Nanobody design against a Kazal-like protein

The target was a Kazal-like domain-containing protein from Bacteroidota, possibly one domain of a longer chain. The binder was a nanobody, with three variable loops (CDR1, CDR2 and CDR3) on a framework.

Target sequence: MLTRLIILSAMLVVASCQKDECKKRPKVSCGCTFQYNPVCGCNGETYGNPCMAKCDRITYTMGECI

Starting nanobody: QVQLVESGGGLVQTGGSLRLSCAASGRTFSINAYGWFRQAPGKEREFVSSIQWSGGPTFYANSVKGRFTISRDNAKNTVYLQMNSLKAEDTAVYYCAAEVPEEDDDGPEYAINYWGQGTQVTVSS

Co-folded model of the target and the binder:
């Protein structure tokens, strides 16, 4: 019984993606599929999938930006 | 290997409609998907929409859902972006892109991308 209550309280803390140096640095010759699996870049932009953010060297979290 | 030419851009009033075309030539049978991207002045290029070759799923950025429709015409090797209910924030250069399978074993999410030169869309008040 006690273990069920602990799991619910742990999900609210998500480290924000705050970096002074969140800039696009596009890789040379980096291409992606156009498969949709959106991510939110540290620059506040939604990318279509992780590959697109990686090709711009943008750190990201899974899911669309809100 | 693949060439893409966009057309149909222009000046349009807020609330208006515009249809972009992207004509593909070259090794068009190798294309797995098409995409539309846009870049506004002073901003980064962003994903707008994509369509798979098989006529399967279409995808849209949240900012355009319900207003833009991607489609294709197999006989003409052409992909379209129908843009309705246009807003000032839709002002950008629109780029057509093609996804072609990569022969290297870099992973299933990577591919070769080909890009058009872009077509200007301007939405005025």
């Amino acid at each position: 019984m006690l273990t069920r209550l602990i799991i619910l309280s742990a999900m609210l803390v998500v480290a924000s993606c705050q970096k002074d140096e969140c800039k696009k640095r596009p890789k040379v010759s980096c291409g992606c599929t156009f498969q949709y699996n959106p991510v939110c870049g540290c620059n506040g932009e939604t990318y279509g999938n992780p590959c697109m953010a990686k090709c711009d060297r943008i750190t990201y979290t899974m899911g669309e930006c809100i | 290997q693949v060439q893409l030419v966009e057309s149909g851009g222009g000046l349009v009033q807020t609330g208006g409609s515009l249809r972009l075309s992207c004509a593909a030539s070259g090794r068009t049978f190798s294309i797995n998907a098409y995409g539309w991207f846009r870049q506004a002045p002073g901003k980064e290029r962003e994903f707008v929409s994509s369509i798979q070759w098989s006529g399967g799923p279409t995808f849209y950025a949240n900012s355009v859902k319900g207003r833009f429709t991607i489609s294709r015409d197999n006989a003409k090797n052409t992909v379209y972006l129908q843009m309705n209910s246009l807003k000032a924030e839709d002002t950008a250069v629109y780029y057509c892109a093609a996804e072609v399978p990569e022969e290297d074993d870099d992973g299933p999410e990577y591919a070769i991308n080909y890009w058009g030169q872009g077509t200007q869309v301007t939405v005025s008040s």

The site consisted mostly of loops: target Cys30 through Tyr36, along with Lys24, Gly48 and Glu64. A strand supplied Glu45 and a helix Met52. Numbering ran sequentially along each chain rather than by an antibody scheme, and both chains had a residue 34.

All structures and outcomes here came from computation, not from measurement. A script chose the edits, applying each set to the best design so far.

The Glu99Ile+Tyr110Ser variant was predicted to bind far less strongly than the starting design. In CDR3, Glu99 had lain against target Thr33 and Phe34 and hydrogen-bonded to the latter's backbone, while Tyr110 touched target Cys51. Isoleucine cannot make that bond, and serine lacks the ring. No reliable pose emerged, and either edit could have been responsible.

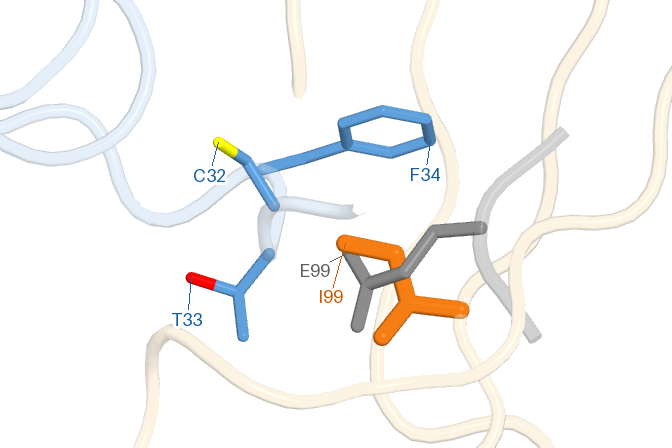
Glu99Ile beside target Cys32, Thr33 and Phe34, with the old side chain gray, the new one orange and target residues blue. Only one of the repeated predictions is pictured each time, with dashes for its possible hydrogen bonds; some don't hold up in repeat predictions, and the text doesn't count them.

For Ala97Phe, the computed outcome was a large loss, with no dependable pose. The methyl group of Ala97, at the base of CDR3, had rested against target Phe34. A second ring there probably took up room the target's own ring needed.

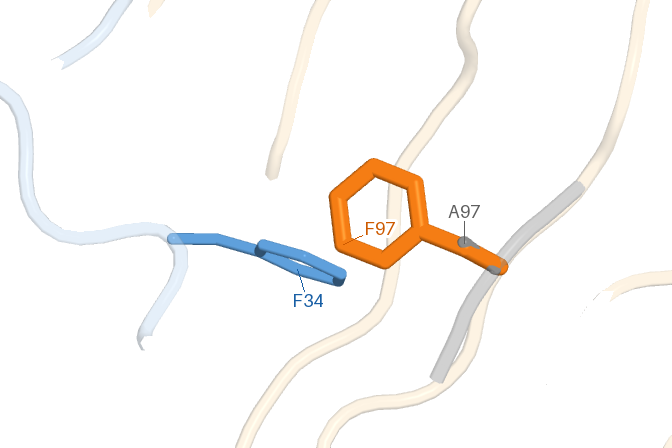
Ala97Phe, laid onto the earlier pose, with target Phe34.

After Asn113Ser, predicted affinity fell steeply. Asn113 in CDR3 had contacted target Gly31 and Phe34 and hydrogen-bonded to the backbone of target Cys32. The variant could not be placed with confidence, suggesting that serine, although polar, was too short to do the same work.

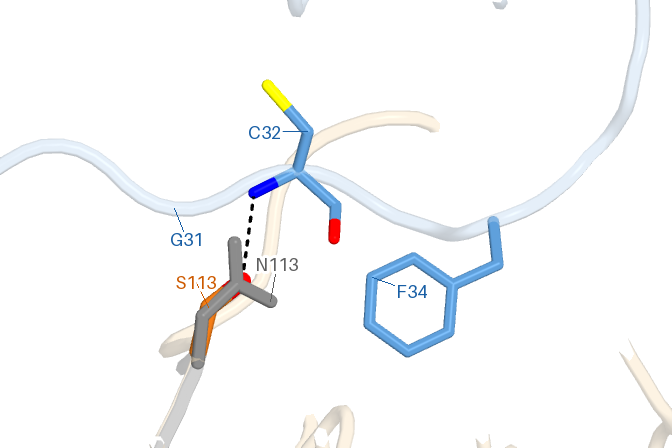
Asn113Ser with target Gly31, Cys32 and Phe34.

Ser50Ile+Ala98Met came out as a large predicted loss. Ser50 in CDR2 had touched target Phe34 and hydrogen-bonded to its backbone, while Ala98 in CDR3 only grazed it. Removing the hydroxyl or adding bulk at either position might explain why the pose became uncertain.

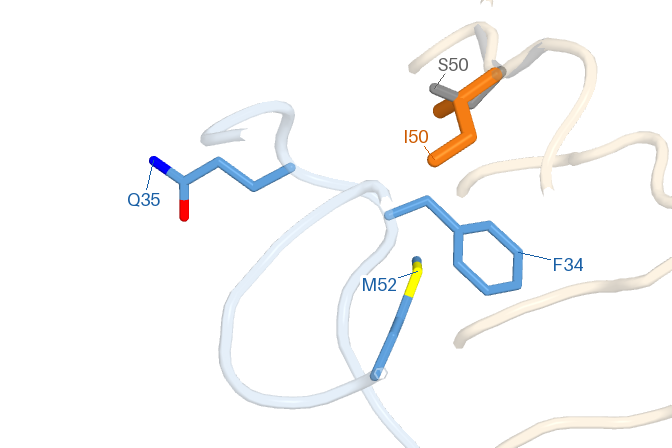
Ser50Ile, laid onto the earlier pose, with target Phe34, Gln35 and Met52.

With Glu99Thr, the modelled interface was far worse and the pose unreliable. This time the binder's Glu99 changed alone. Threonine can form hydrogen bonds but, like isoleucine, is shorter and branched near the main chain, so reaching the backbone of target Phe34 probably required glutamate's length.

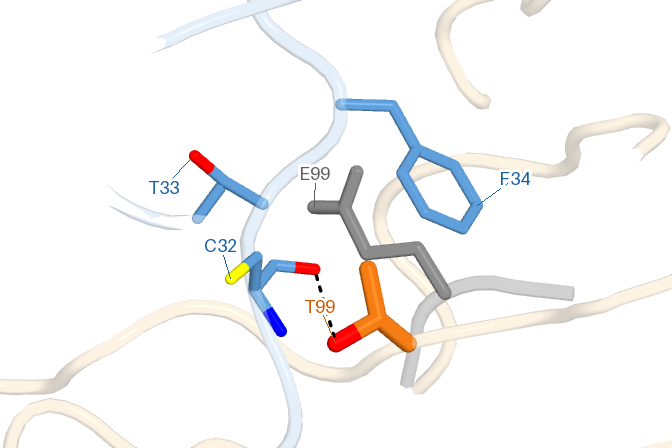
Glu99Thr with target Cys32, Thr33 and Phe34.

The Tyr34Phe+Gln52Glu variant was predicted to bind more strongly than the best design so far, and both edits were kept. Binder residue 34 in CDR1 lost a hydroxyl and still only brushed target Phe34. Residue 52 in CDR2 gained a negative charge, staying lightly against target Gln35 while leaving target Phe34. These faint contacts did not explain the gain or show which edit mattered.

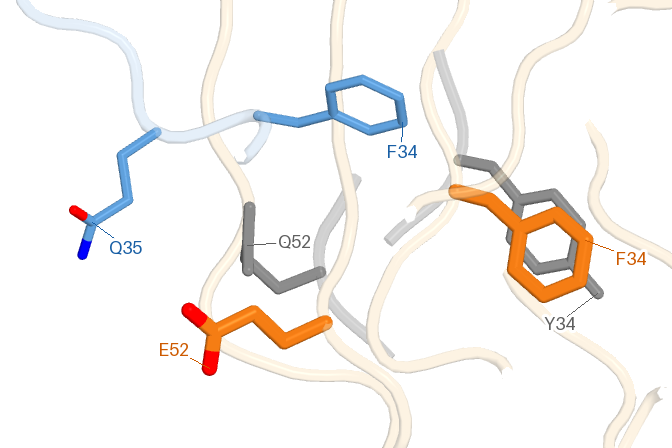
Gln52Glu and Tyr34Phe with target Phe34 and Gln35.

The computed outcome for Phe34Leu+Ala97Leu+Asn113Tyr was a large loss, without a trustworthy pose. Binder Phe34 had been peripheral, but Ala97 and Asn113 both lay against target Phe34. Enlarging them may have crowded that ring and broken the bond to target Cys32, though no edit was isolated.

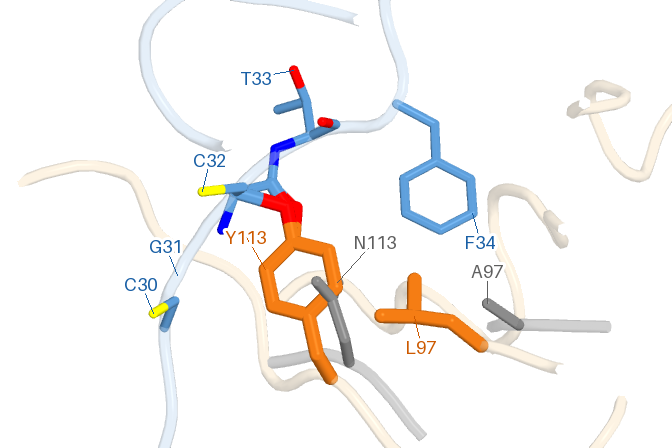
Asn113Tyr and Ala97Leu with target Cys30 through Phe34.

After Phe59Leu, the binder was expected to lose affinity. Leucine at this CDR2 position still met target Gln35 and Tyr36, as phenylalanine had. With the same partners in place, a flat aromatic face may simply have fitted them better than a branched chain.

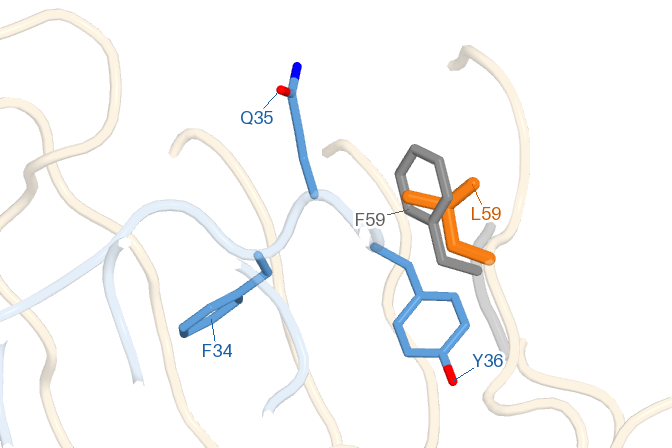
Phe59Leu with target Phe34, Gln35 and Tyr36.

Phe59His+Asn113Phe was judged a large loss in predicted binding, and its pose was uncertain. Histidine put a more polar ring in the position facing target Gln35 and Tyr36, while phenylalanine removed the amide that had bonded to target Cys32. Losing that bond fitted every replacement of binder Asn113, although histidine may have contributed.

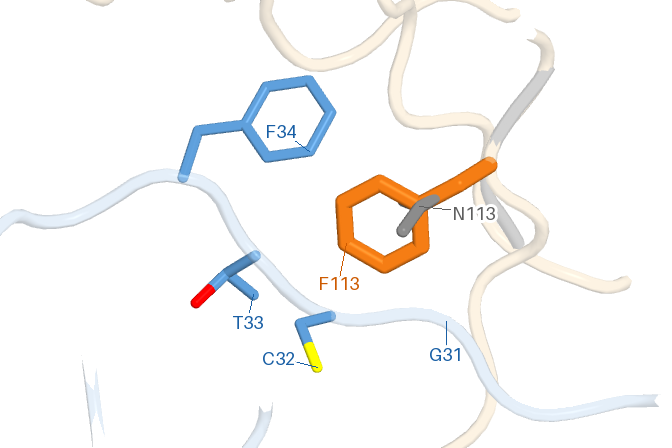
Asn113Phe, laid onto the earlier pose, with target Gly31 through Phe34.

The modelled interface for Phe34Arg was worse than that of the best design so far. Both old and new side chains made only glancing contact with target Phe34. The charge may have disturbed the nanobody's own packing, but the contacts offered no explanation.

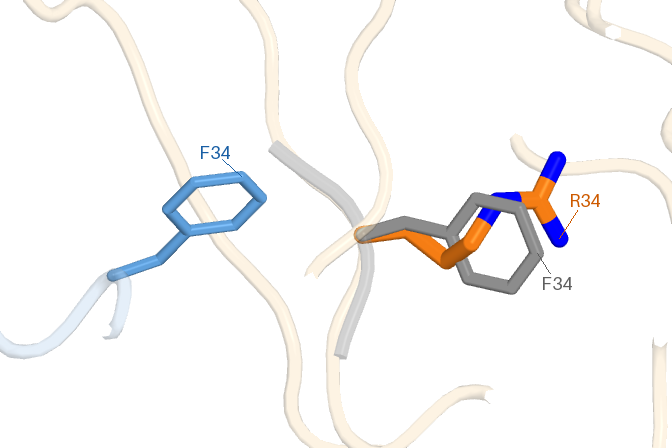
The binder's Phe34Arg edit with target Phe34.

The Gly35Ala+Phe59Ile variant was predicted to bind less strongly. In CDR1, the added methyl pressed against target Phe34, but binder Ser50 stopped packing on that residue. Ile59 kept target Tyr36 and lost Gln35. Elsewhere, binder Tyr110 left target Cys30, and binder Glu44 came near the like-charged target Asp56. The new contact apparently did not offset these shifts.

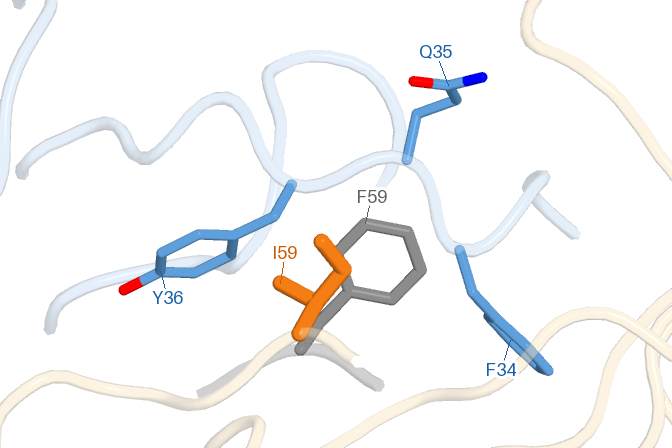
Phe59Ile with target Phe34, Gln35 and Tyr36.

For Ala98Ser, the computed outcome was a loss. Serine skimmed target Phe34 just as alanine had, so the contacts left this unexplained. A hydroxyl may have suited the base of CDR3 poorly.

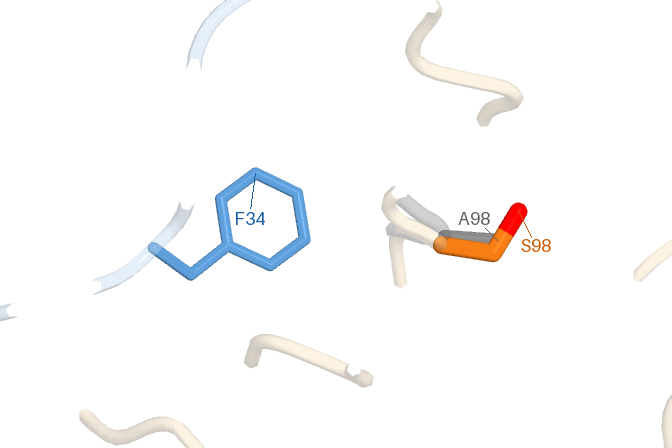
Ala98Ser with target Phe34.

After Tyr110Leu, predicted affinity dropped. The binder's tyrosine had rested on target Cys30 and Cys51, whereas leucine made only light contacts with target Gly31, Cys32, Thr33 and Cys51. Binder Ala111 gained contact with target Cys32, but the tyrosine's firmer packing seemed to be worth more.

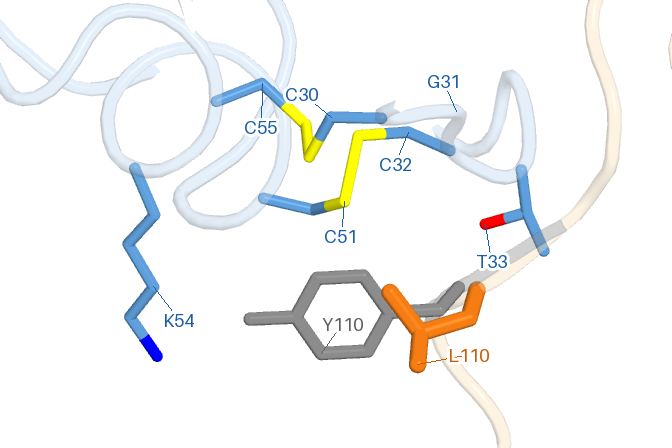
Tyr110Leu with target Cys30 through Thr33, Cys51, Lys54 and Cys55.

Trp53Arg came out as a predicted gain and was carried forward. Neither side chain at this CDR2 position touched the target consistently. Exchanging a large hydrophobic ring for a charged group may have acted through the loop's shape, but no contact accounted for the result.

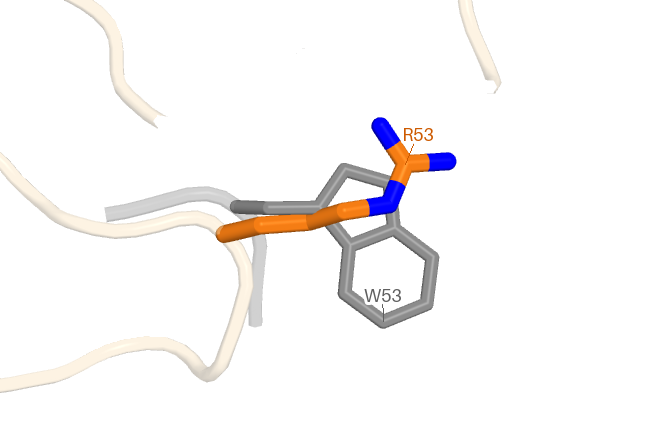
Trp53Arg, with no target residue near enough to draw.

With Ala98Gly+Tyr110Trp+Ala111Leu, the modelled interface was worse. Gly98 remained marginal to target Phe34, and Trp110 gave up the tyrosine's contacts with target Cys30 and Cys51. Leu111 covered target Gly31, Cys32 and Thr33 but lost alanine's backbone hydrogen bond to Gly31. Binder Glu109 also lost its backbone bond to target Thr33 and its contact with Cys51. CDR3 appeared to have shifted, with no single edit identifiable as the cause.

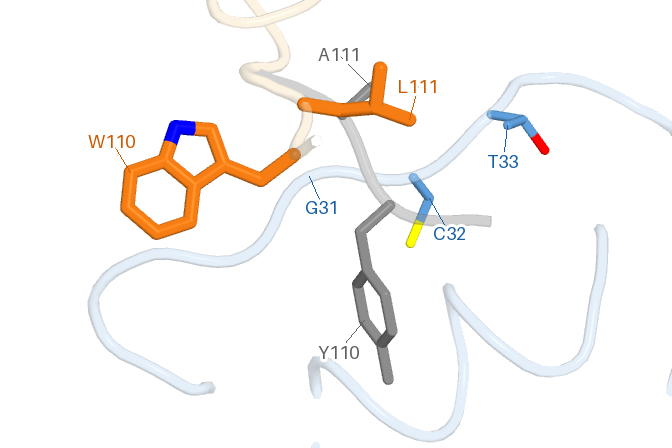
Ala111Leu and Tyr110Trp with target Gly31, Cys32 and Thr33, the old binder laid onto the new pose.

The Ile112Val variant was predicted to bind less strongly than the best design so far. Neither residue made lasting contact with the target. The missing carbon may have helped support CDR3 between positions 111 and 113, which both did.

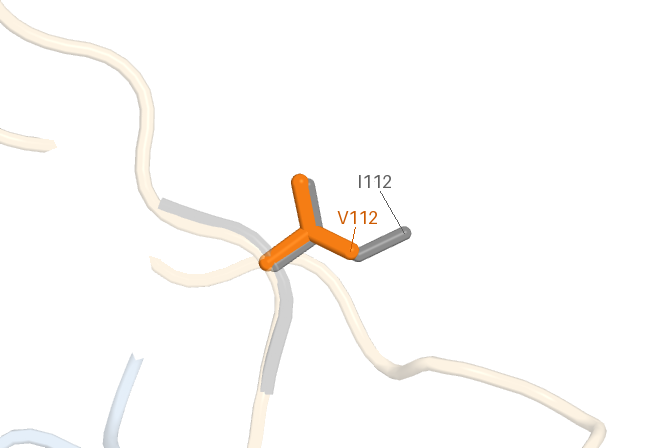
Ile112Val, with no target residue in drawing range.

The computed outcome for Phe34Trp+Ser50Tyr was a large loss, with no convincing pose. Tryptophan enlarged a binder residue at the edge of the interface, while tyrosine replaced the serine that bonded to the backbone of target Phe34. As with isoleucine at position 50, crowding was plausible but could not be separated from the accompanying edit.

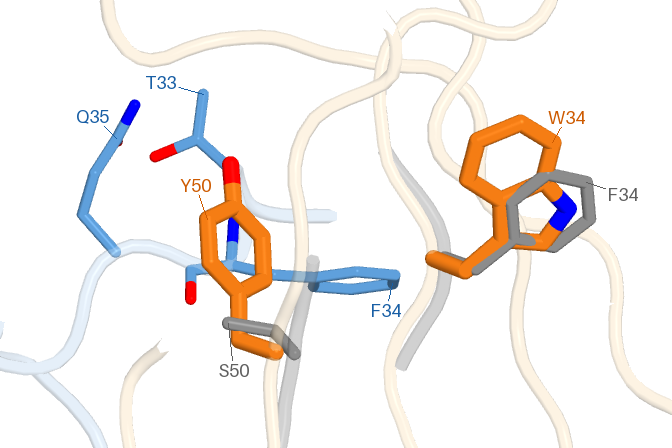
Ser50Tyr and Phe34Trp, laid onto the earlier pose, with target Thr33, Phe34 and Gln35.

After Phe34His, predicted affinity fell sharply, although histidine brushed target Phe34 much as phenylalanine had. The contacts did not explain so large a drop. Together with the arginine result, it suggested that this binder position preferred a nonpolar side chain.

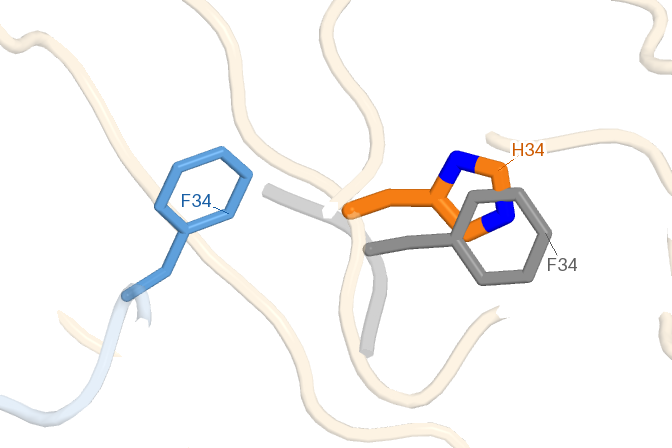
The binder's Phe34His edit with target Phe34.

Phe29Asp+Pro57Ile+Ala111Ile was judged a gain in predicted binding, and all three edits were kept. Positions 29 in CDR1 and 57 in CDR2 had no steady target contact before or after. Ile111 spread across target Gly31, Cys32 and Thr33, giving up the backbone bond to Gly31. Binder Glu109 lost its bond to target Thr33, and both it and Tyr110 left target Cys51. Broader packing may have compensated, but Leu111 had made the same contacts in a losing variant, so isoleucine could not be credited alone.

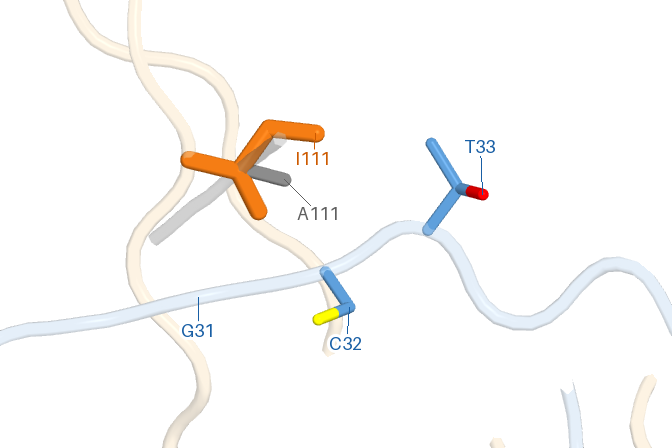
Ala111Ile with target Gly31, Cys32 and Thr33.

That variant was the best overall, carrying Phe29Asp+Tyr34Phe+Gln52Glu+Trp53Arg+Pro57Ile+Ala111Ile. It was predicted to bind far better than the start, with moderate confidence in its interface.

Final nanobody: QVQLVESGGGLVQTGGSLRLSCAASGRTDSINAFGWFRQAPGKEREFVSSIERSGGITFYANSVKGRFTISRDNAKNTVYLQMNSLKAEDTAVYYCAAEVPEEDDDGPEYIINYWGQGTQVTVSS

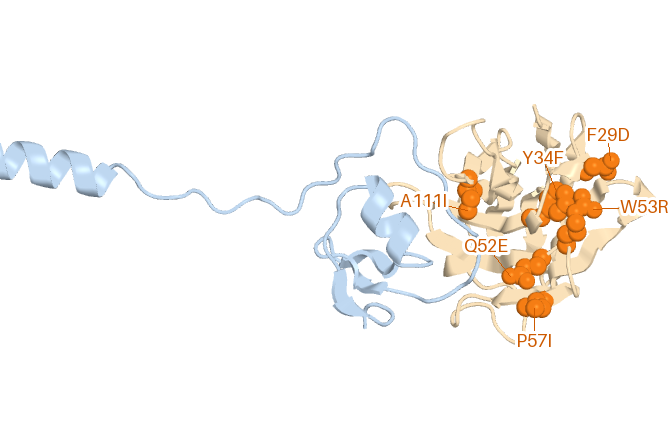
The final complex, with the target pale blue, the binder pale orange and side chains changed from the start as orange spheres.

The predictions favored a binder built around target Phe34, with aromatic Phe37 and Phe47 and small Ala97 against it. They also favored polar side chains able to reach the target's backbone: Ser50 and Glu99 to Phe34, and Asn113 to Cys32. Binder Phe59 suited target Gln35 and Tyr36, and Ile111 lay along target Gly31 to Thr33. Around this core, binder Glu52 hydrogen-bonded to target Gln35, Glu44 formed a salt bridge with target Lys24, and Asn62 bonded to target Glu64, though none was tested alone.

The predictions argued against bulk at binder position 97, replacing the side chains at 50, 99 or 113, aliphatic residues at 59, and arginine or histidine at 34. They also preferred Ala98 to serine, Tyr110 to leucine and Ile112 to valine, even though some of these positions hardly met the target.